The starting design was a 93-residue minibinder that rested its third and fourth helices against the loops and strands of its target, a YdhG-like domain-containing protein from Gammaproteobacteria.

Target sequence: MQSDIENKFDAYPADARQRLYEIRRLIFEMADELKLGVITEELKWGEASYCSKIGSPIRLDWKEKHPNQVSLFVHCQTQLMETYKELYADRLAFVGKREIQLPLSAPMPLTELRSCIAMALQYHQLKHLPLLGA

Starting binder: SLSLGRRLSPAQRAELARIMVELDRAMAGKASPAARERVRRRFVELEAAGSLDDFAEIAEMIVETVRDEGLPAIAEHFERELEALVEDIRRSQ

The two are predicted to dock like this:
């Protein structure tokens, strides 16, 4: 039986769906590399949400009003977005306090994205450090 | 255009009002007065939200305020109710 997230992603355009699955794979690879144990994967507020026991949730989605991109979201009340902007303002696109925009026309920015994912997955261990330990 | 709150159906508006009253009642005597006031202000912001995305974000902030007060069971219950309302609004668009 397909999960609710699989049902949601599989209904999206093929290029967006493929990119969302690529980012999902990267989240699980980072969790394994960092030895974080089980990632809770569930729909939260209509978005695919991924969280470790010591982290802050990462969410992934595609929005019909912005068809040529996918998005990685973080919790707006954390230090994550302000840290990402400090480190990657010239390499990643940000909107507000929770959104990294990832154009489908561009290759995935693996170095920056791995860093952002690692910070979110370990957030509560890093939140007292300058720039979340970067 | 009009705020999302003015575009809600009568049933959706009634559900939002019910959730607000019940959450405040659930927080009474358990959460700080400051947290209760913050939640009350967030509900005012929900009614003024310009989009469903903004509405959902504010609703999630309400739930996180409750969770931060050490009330995870209350937070979980109202998270489910607010998520269901957001989904209902989305389907009616």
């Amino acid at each position: 039986m397909q999960s609710d997230i699989e049902n949601k992603f599989d209904a999206y355009p093929a290029d967006a769906r493929q990119r969302l699955y690529e980012i999902r794979r990267l989240i699980f690879e980072m969790a394994d590399e960092l030895k974080l144990g089980v990632i809770t994967e569930e729909l939260k507020w209509g978005e695919a949400s991924y969280c470790s026991k010591i982290g802050s949730p990462i969410r992934l989605d595609w929005k019909e009003k912005h068809p040529n991109q996918v998005s990685l979201f973080v919790h707006c009340q954390t230090q994550l977005m302000e840290t990402y902007k400090e480190l990657y303002a010239d390499r990643l696109a940000f909107v507000g306090k929770r959104e990294i925009q990832l154009p489908l026309s561009a290759p995935m920015p693996l170095t920056e994205l791995r860093s952002c994912i690692a910070m979110a997955l370990q957030y509560h261990q890093l939140k007292h450090l300058p720039l979340l330990g970067a | 255009s009009l705020s999302l709150g003015r575009r809600l159906s009568p049933a959706q508006r009634a559900e939002l009002a019910r959730i607000m009253v019940e959450l405040d009642r659930a927080m009474a005597g358990k959460a700080s007065p400051a947290a209760r006031e913050r939640v009350r202000r967030r509900f005012v912001e929900l009614e003024a939200a310009g989009s469903l995305d903004d509405f959902a974000e504010i609703a999630e902030m309400i739930v996180e305020t409750v969770r931060d007060e050490g009330l995870p069971a209350i937070a979980e219950h109202f998270e489910r109710e607010l998520e269901a309302l957001v989904e209902d609004i989305r389907r009616s668009q």

Every structure and effect described here was computed, not measured. The binder's Ala59, Glu60, Glu79, Leu82, Glu83 and Val86 gathered around Trp45, on a target loop. Salt bridges reached the target's Lys44 and Arg59, and the binder's Glu64 leaned on His75 in another target loop.

The first variant changed glutamate 79 to asparagine, removing a helix 4 side chain that paired with target Lys44 and touched Trp45. Introducing it decreased predicted affinity. No reliable pose emerged, perhaps because the shorter, neutral asparagine could not keep the salt bridge.

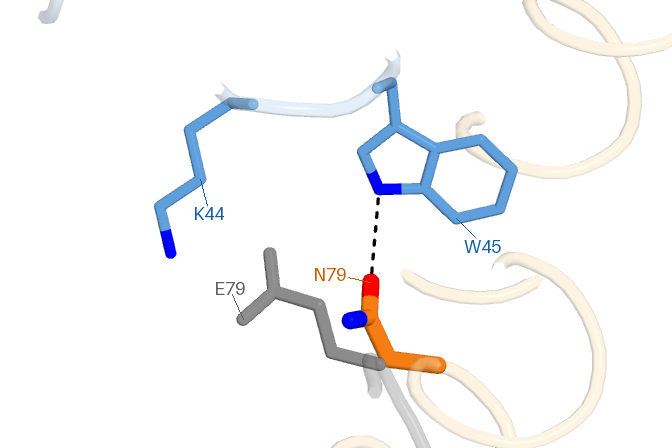
Glutamate 79 (old side chain, gray) to asparagine (new, orange), with target Lys44 and Trp45 in blue. The close-ups each come from a single predicted structure, whose polar contacts are dashed; the text counts only contacts that most of the models share.

Next came glutamate 64 to arginine with glutamate 83 to isoleucine. Glu64, on helix 3, touched target His75, while Glu83, on helix 4, hydrogen-bonded to the backbone of target Trp45. Our model estimated that the pair diminished binding, and it could not place the binder with confidence. Isoleucine's side chain cannot make that hydrogen bond, though either replacement could have been responsible.

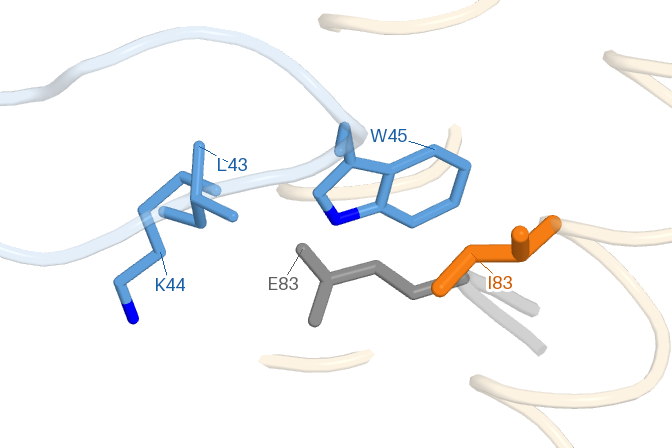
Glutamate 83 to isoleucine, with target Leu43, Lys44 and Trp45.

Leucine 82 to glycine removed a helix 4 side chain lying against target Trp45. The takeaway was that predicted binding deteriorated. The pose became uncertain, plausibly because glycine offers no side chain for packing and tends to loosen helices.

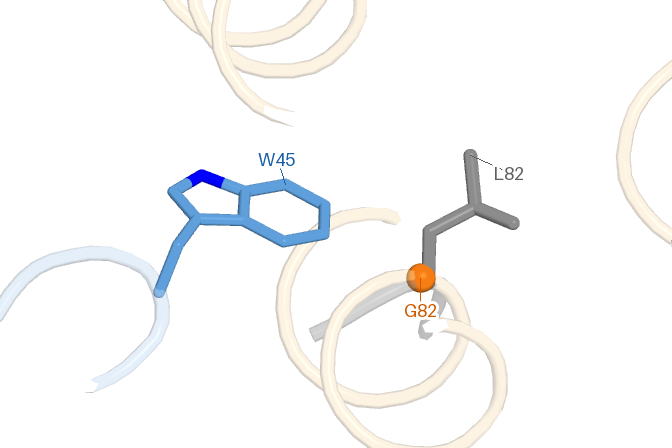
Leucine 82 to glycine, with target Trp45.

On helix 3, glutamate 60 to tryptophan came with glutamate 64 to asparagine. Glu60 had touched target Trp45 and paired with Arg59, and Glu64 had touched target His75. What this did, basically, was reduce modelled binding. No clear pose remained. Losing the salt bridge may have mattered, but the two effects could not be separated.

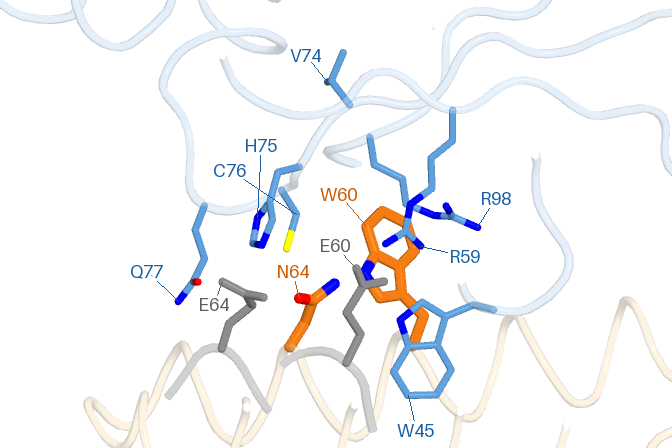
Glutamate 60 to tryptophan and glutamate 64 to asparagine, with target residues including Trp45, Arg59 and His75.

Glutamate 57 to lysine was paired with glutamate 83 to threonine. Glu57, on helix 3, only grazed target Cys76 and Arg98, whereas Glu83 held the target's backbone at Trp45. Introducing both lowered expected affinity and left the placement in doubt. Threonine may have been too short to reach that backbone, though lysine could also have contributed.

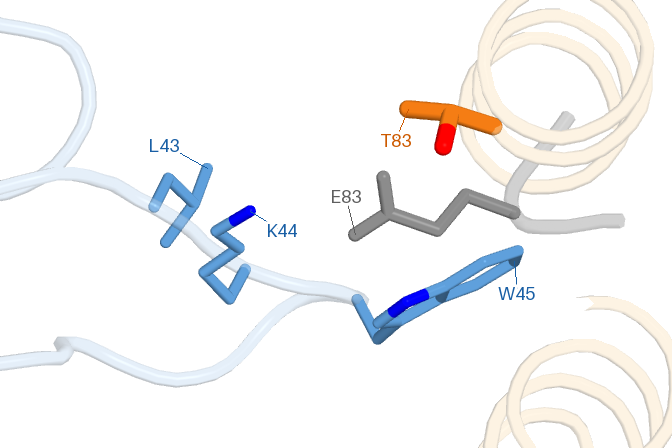
Glutamate 83 to threonine, with target Leu43, Lys44 and Trp45.

Still on the starting design, glutamate 57 to arginine came with valine 63 to isoleucine, at a helix 3 position that just brushed target Trp45. Our model estimated that they boosted binding, making this the running best. Arg57 hydrogen-bonded to the target's Trp45 backbone, paired with its Glu47 and lay against its Arg98, while Ile63 packed against Trp45. Together these gains apparently outweighed the repulsion between Arg57 and target Arg59, Lys63 and Arg98, and between binder Asp53 and target Glu47.

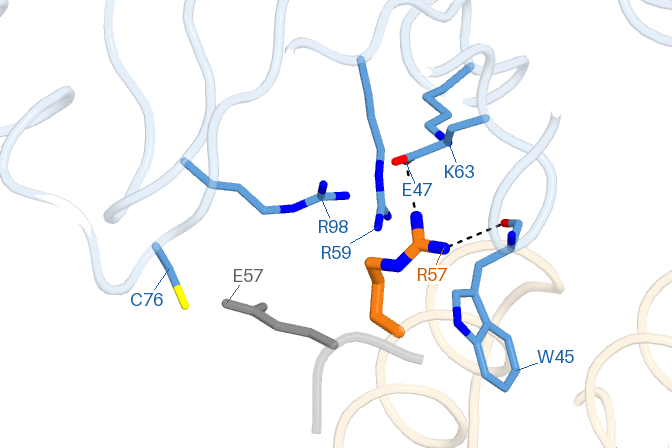
Glutamate 57 to arginine, with target residues including Trp45, Glu47, Arg59 and Arg98.

Arginine 57 to serine and glutamate 83 to glutamine then altered both residues bonded to the target's Trp45 backbone. The takeaway was that computed binding deteriorated sharply, with no dependable pose. Small, neutral serine probably could not replace arginine's contacts, although this variant alone could not assign blame.

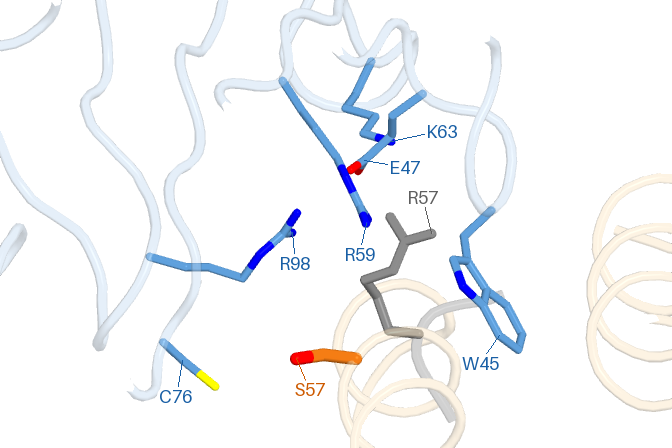
Arginine 57 to serine, with target residues including Trp45, Glu47 and Arg98.

Valine 86 to tryptophan enlarged a helix 4 residue already touching target Trp45. What it did was boost predicted binding, and it was carried forward. Trp86 covered both Trp45 and Gly46 of the target, suggesting that its broad ring buried more of the loop. Elsewhere, binder Phe55 met target Trp45 and binder Met61 met target Gln77. In exchange, the binder lost its Ile63 contact and two salt bridges, Asp53 to target Lys63 and Arg57 to target Glu47.

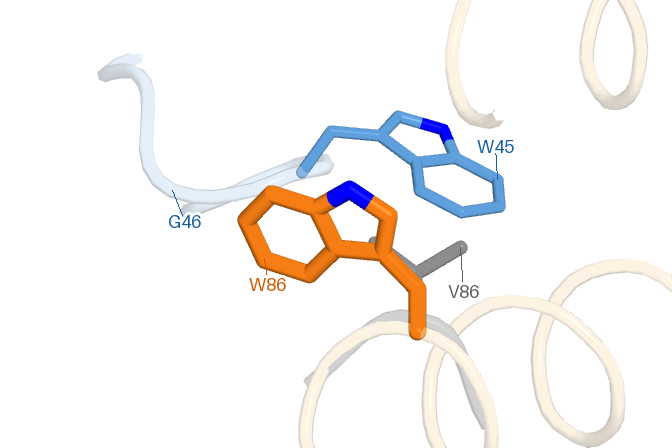
Valine 86 to tryptophan, with the old binder laid onto the new pose beside target Trp45 and Gly46.

Tryptophan 86 to asparagine put a small amide where that ring covered the target loop. Introducing it greatly decreased expected affinity. The binder had no trustworthy placement, consistent with this position needing nonpolar surface, which valine supplied in part and tryptophan more fully.

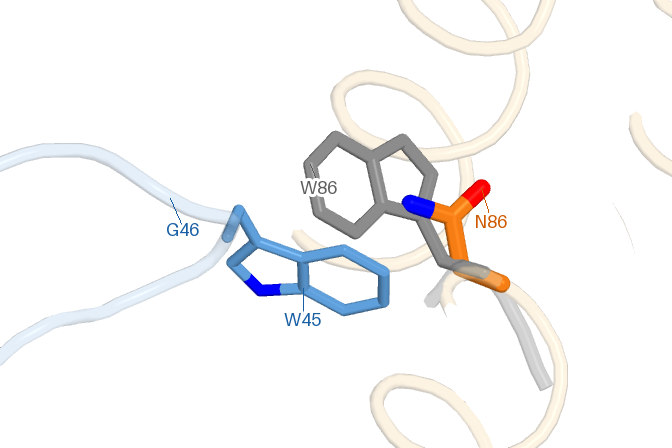
Tryptophan 86 to asparagine, with target Trp45 and Gly46.

Glutamate 60 to alanine trimmed a residue that now hydrogen-bonded to target Trp45, besides packing against it and pairing with target Arg59. Our model estimated that binding diminished greatly. It found no convincing pose, probably because a methyl group can make neither polar interaction.

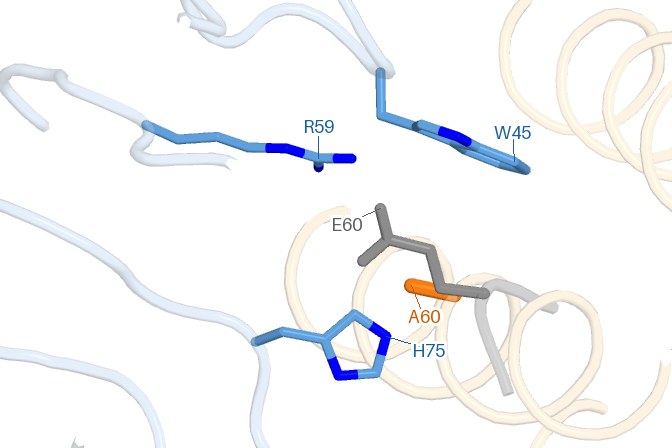
Glutamate 60 to alanine, with target Trp45, Arg59 and His75.

Glutamate 60 to tyrosine offered the same target partners a ring and a hydroxyl. The takeaway was a steep fall in predicted binding, again with an unresolved pose. Since neither small nor bulky neutral residues served here, the carboxylate's charge and fit probably mattered.

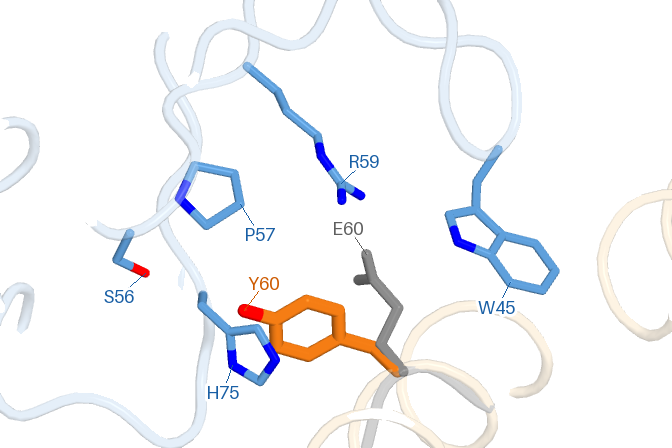
Glutamate 60 to tyrosine, with the variant laid onto the earlier pose near target Trp45, Arg59 and His75.

Glutamate 64 to phenylalanine changed a residue that by now only skimmed target His75 and Gln77. Basically, this boosted modelled binding, and the variant became the running best. Phe64 packed against both residues, likely because a flat ring suited that loop's surface. The binder's Met61 also reached target Cys76, its Arg57 regained target Glu47, and its Glu83 formed a salt bridge with target Lys44.

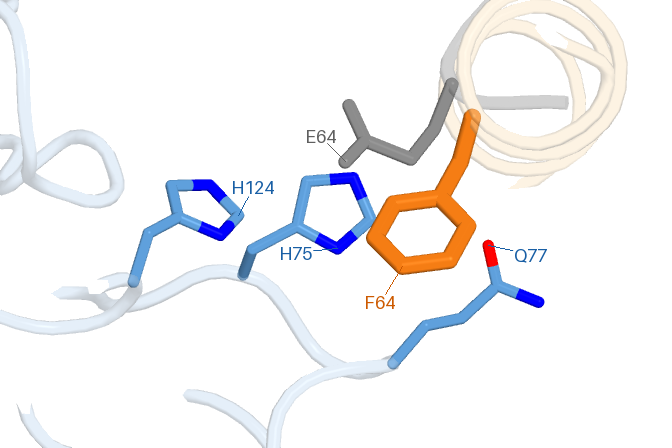
Glutamate 64 to phenylalanine, with target His75, Gln77 and His124.

Aspartate 53 to arginine reversed a negative charge on helix 3 that sat near the target's negative Glu47. Introducing it decreased predicted affinity by a wide margin. Arg53 found no lasting partner, and binder Glu60 lost its hydrogen bond to target Trp45. Simple charge pairing would have suggested a gain, and the contacts did not fully explain the drop.

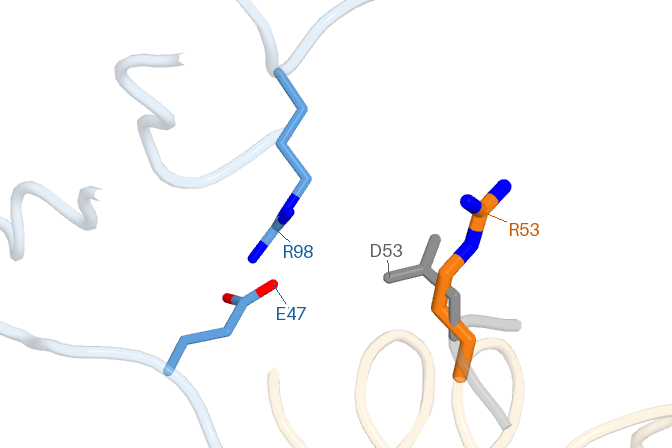
Aspartate 53 to arginine, with target Glu47 and Arg98.

Glutamate 83 to glutamine was then tried alone. Glu83 touched target Lys44 and Trp45, with a salt bridge to the first and a hydrogen bond to the second's backbone. Our model estimated that binding hardly changed, so the running best kept glutamate. Gln83 preserved everything except the salt bridge, suggesting that reach and hydrogen bonding mattered more than charge. This also pointed to serine 57 as the likelier problem in the earlier pair, although the background differed.

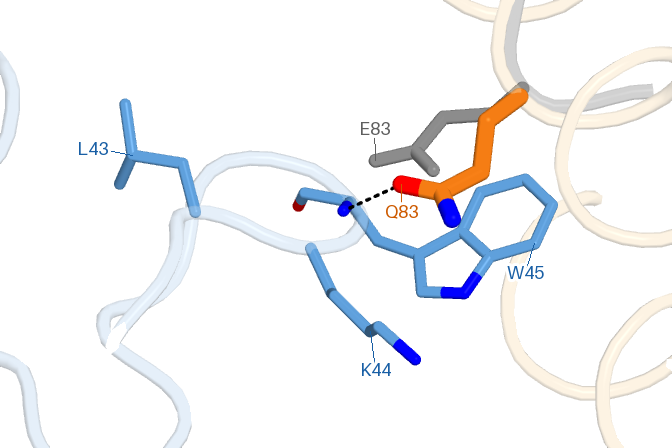
Glutamate 83 to glutamine, with target Leu43, Lys44 and Trp45.

Glutamate 79 to glutamine with glutamate 83 to proline removed both charges paired with target Lys44. The takeaway was that computed binding deteriorated severely. No firm pose emerged. Proline may have distorted helix 4 as well as giving up the bond to the target's backbone, but its share could not be isolated.

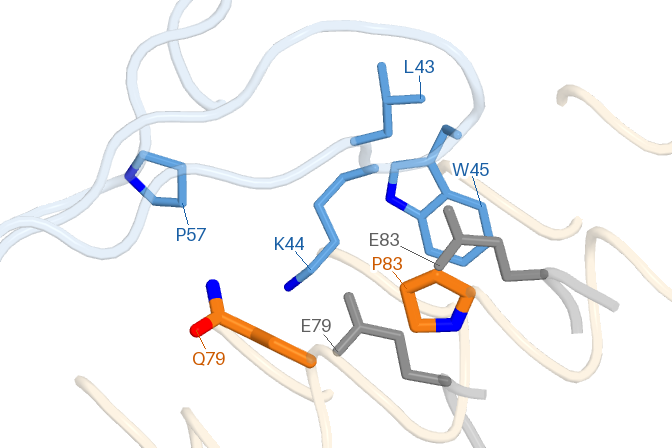
Glutamate 83 to proline and glutamate 79 to glutamine, with target Leu43, Lys44, Trp45 and Pro57.

Phenylalanine 64 to isoleucine swapped the ring against target His75 and Gln77 for a branched side chain. What this did was sharply reduce predicted binding. Ile64 kept only the His75 contact, and binder Glu60 lost its hydrogen bond to target Trp45. Being nonpolar was apparently insufficient without the ring's shape and reach.

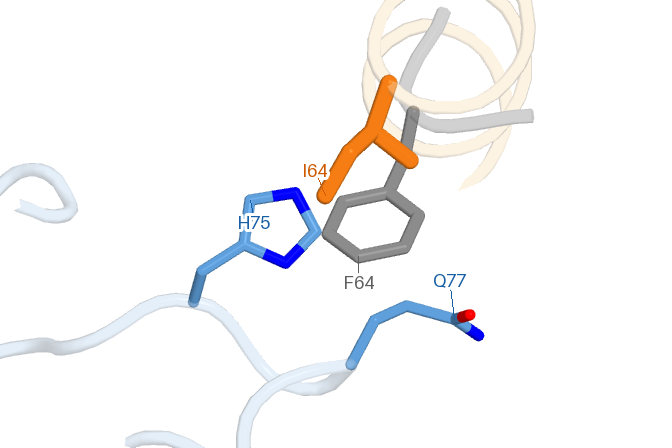
Phenylalanine 64 to isoleucine, with target His75 and Gln77.

Phenylalanine 55 to isoleucine came with glutamate 79 to leucine. Phe55, on helix 3, lay against target Trp45, and Glu79 paired with target Lys44. Introducing both greatly decreased expected affinity. Leu79 picked up contact with Trp45 but lost the salt bridge, Ile55 made no consistent contact, and binder Arg57 parted from target Glu47. The new packing probably could not repay those losses, whichever replacement mattered more.

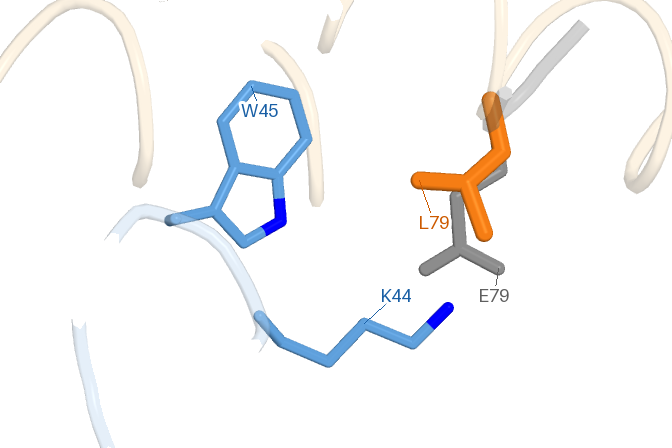
Glutamate 79 to leucine, with target Lys44 and Trp45.

The best design overall combined glutamate 57 to arginine, valine 63 to isoleucine, glutamate 64 to phenylalanine and valine 86 to tryptophan. It was predicted to bind far better than the start, with a confidently modelled interface.

Final binder: SLSLGRRLSPAQRAELARIMVELDRAMAGKASPAARERVRRRFVELEAAGSLDDFARIAEMIIFTVRDEGLPAIAEHFERELEALWEDIRRSQ

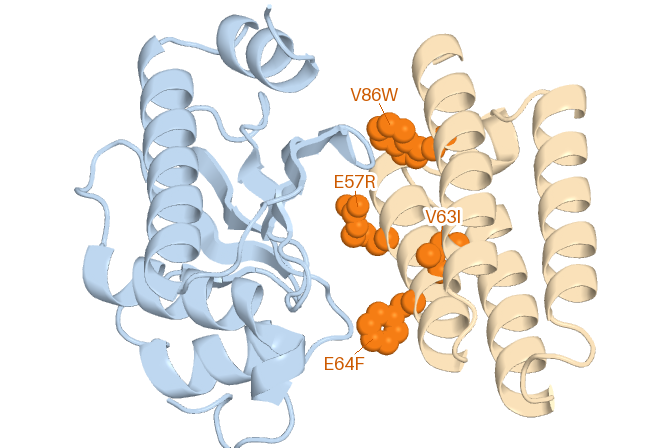
The final complex, with the target pale blue, the binder pale orange and side chains that differ from the start as orange spheres.

The predictions favored a binder that surrounded the target's Trp45 with nonpolar surface, especially tryptophan at binder position 86, supported by Phe55, Ala56 and Ala59. They also favored an aromatic ring at position 64 spanning target His75 and Gln77, with binder Met61 alongside. The preferred polar residues were glutamate at 60 for target Trp45 and Arg59, glutamate at 79 for target Lys44, and glutamate or glutamine at 83 for the Trp45 backbone. Arginine at 57, facing target Glu47, looked useful but was never tested alone. The replacements to avoid, by these predictions, were neutral residues at 60 or 79, glycine at 82, asparagine at 86, isoleucine at 64, arginine at 53 and, less certainly, short or nonpolar side chains at 83.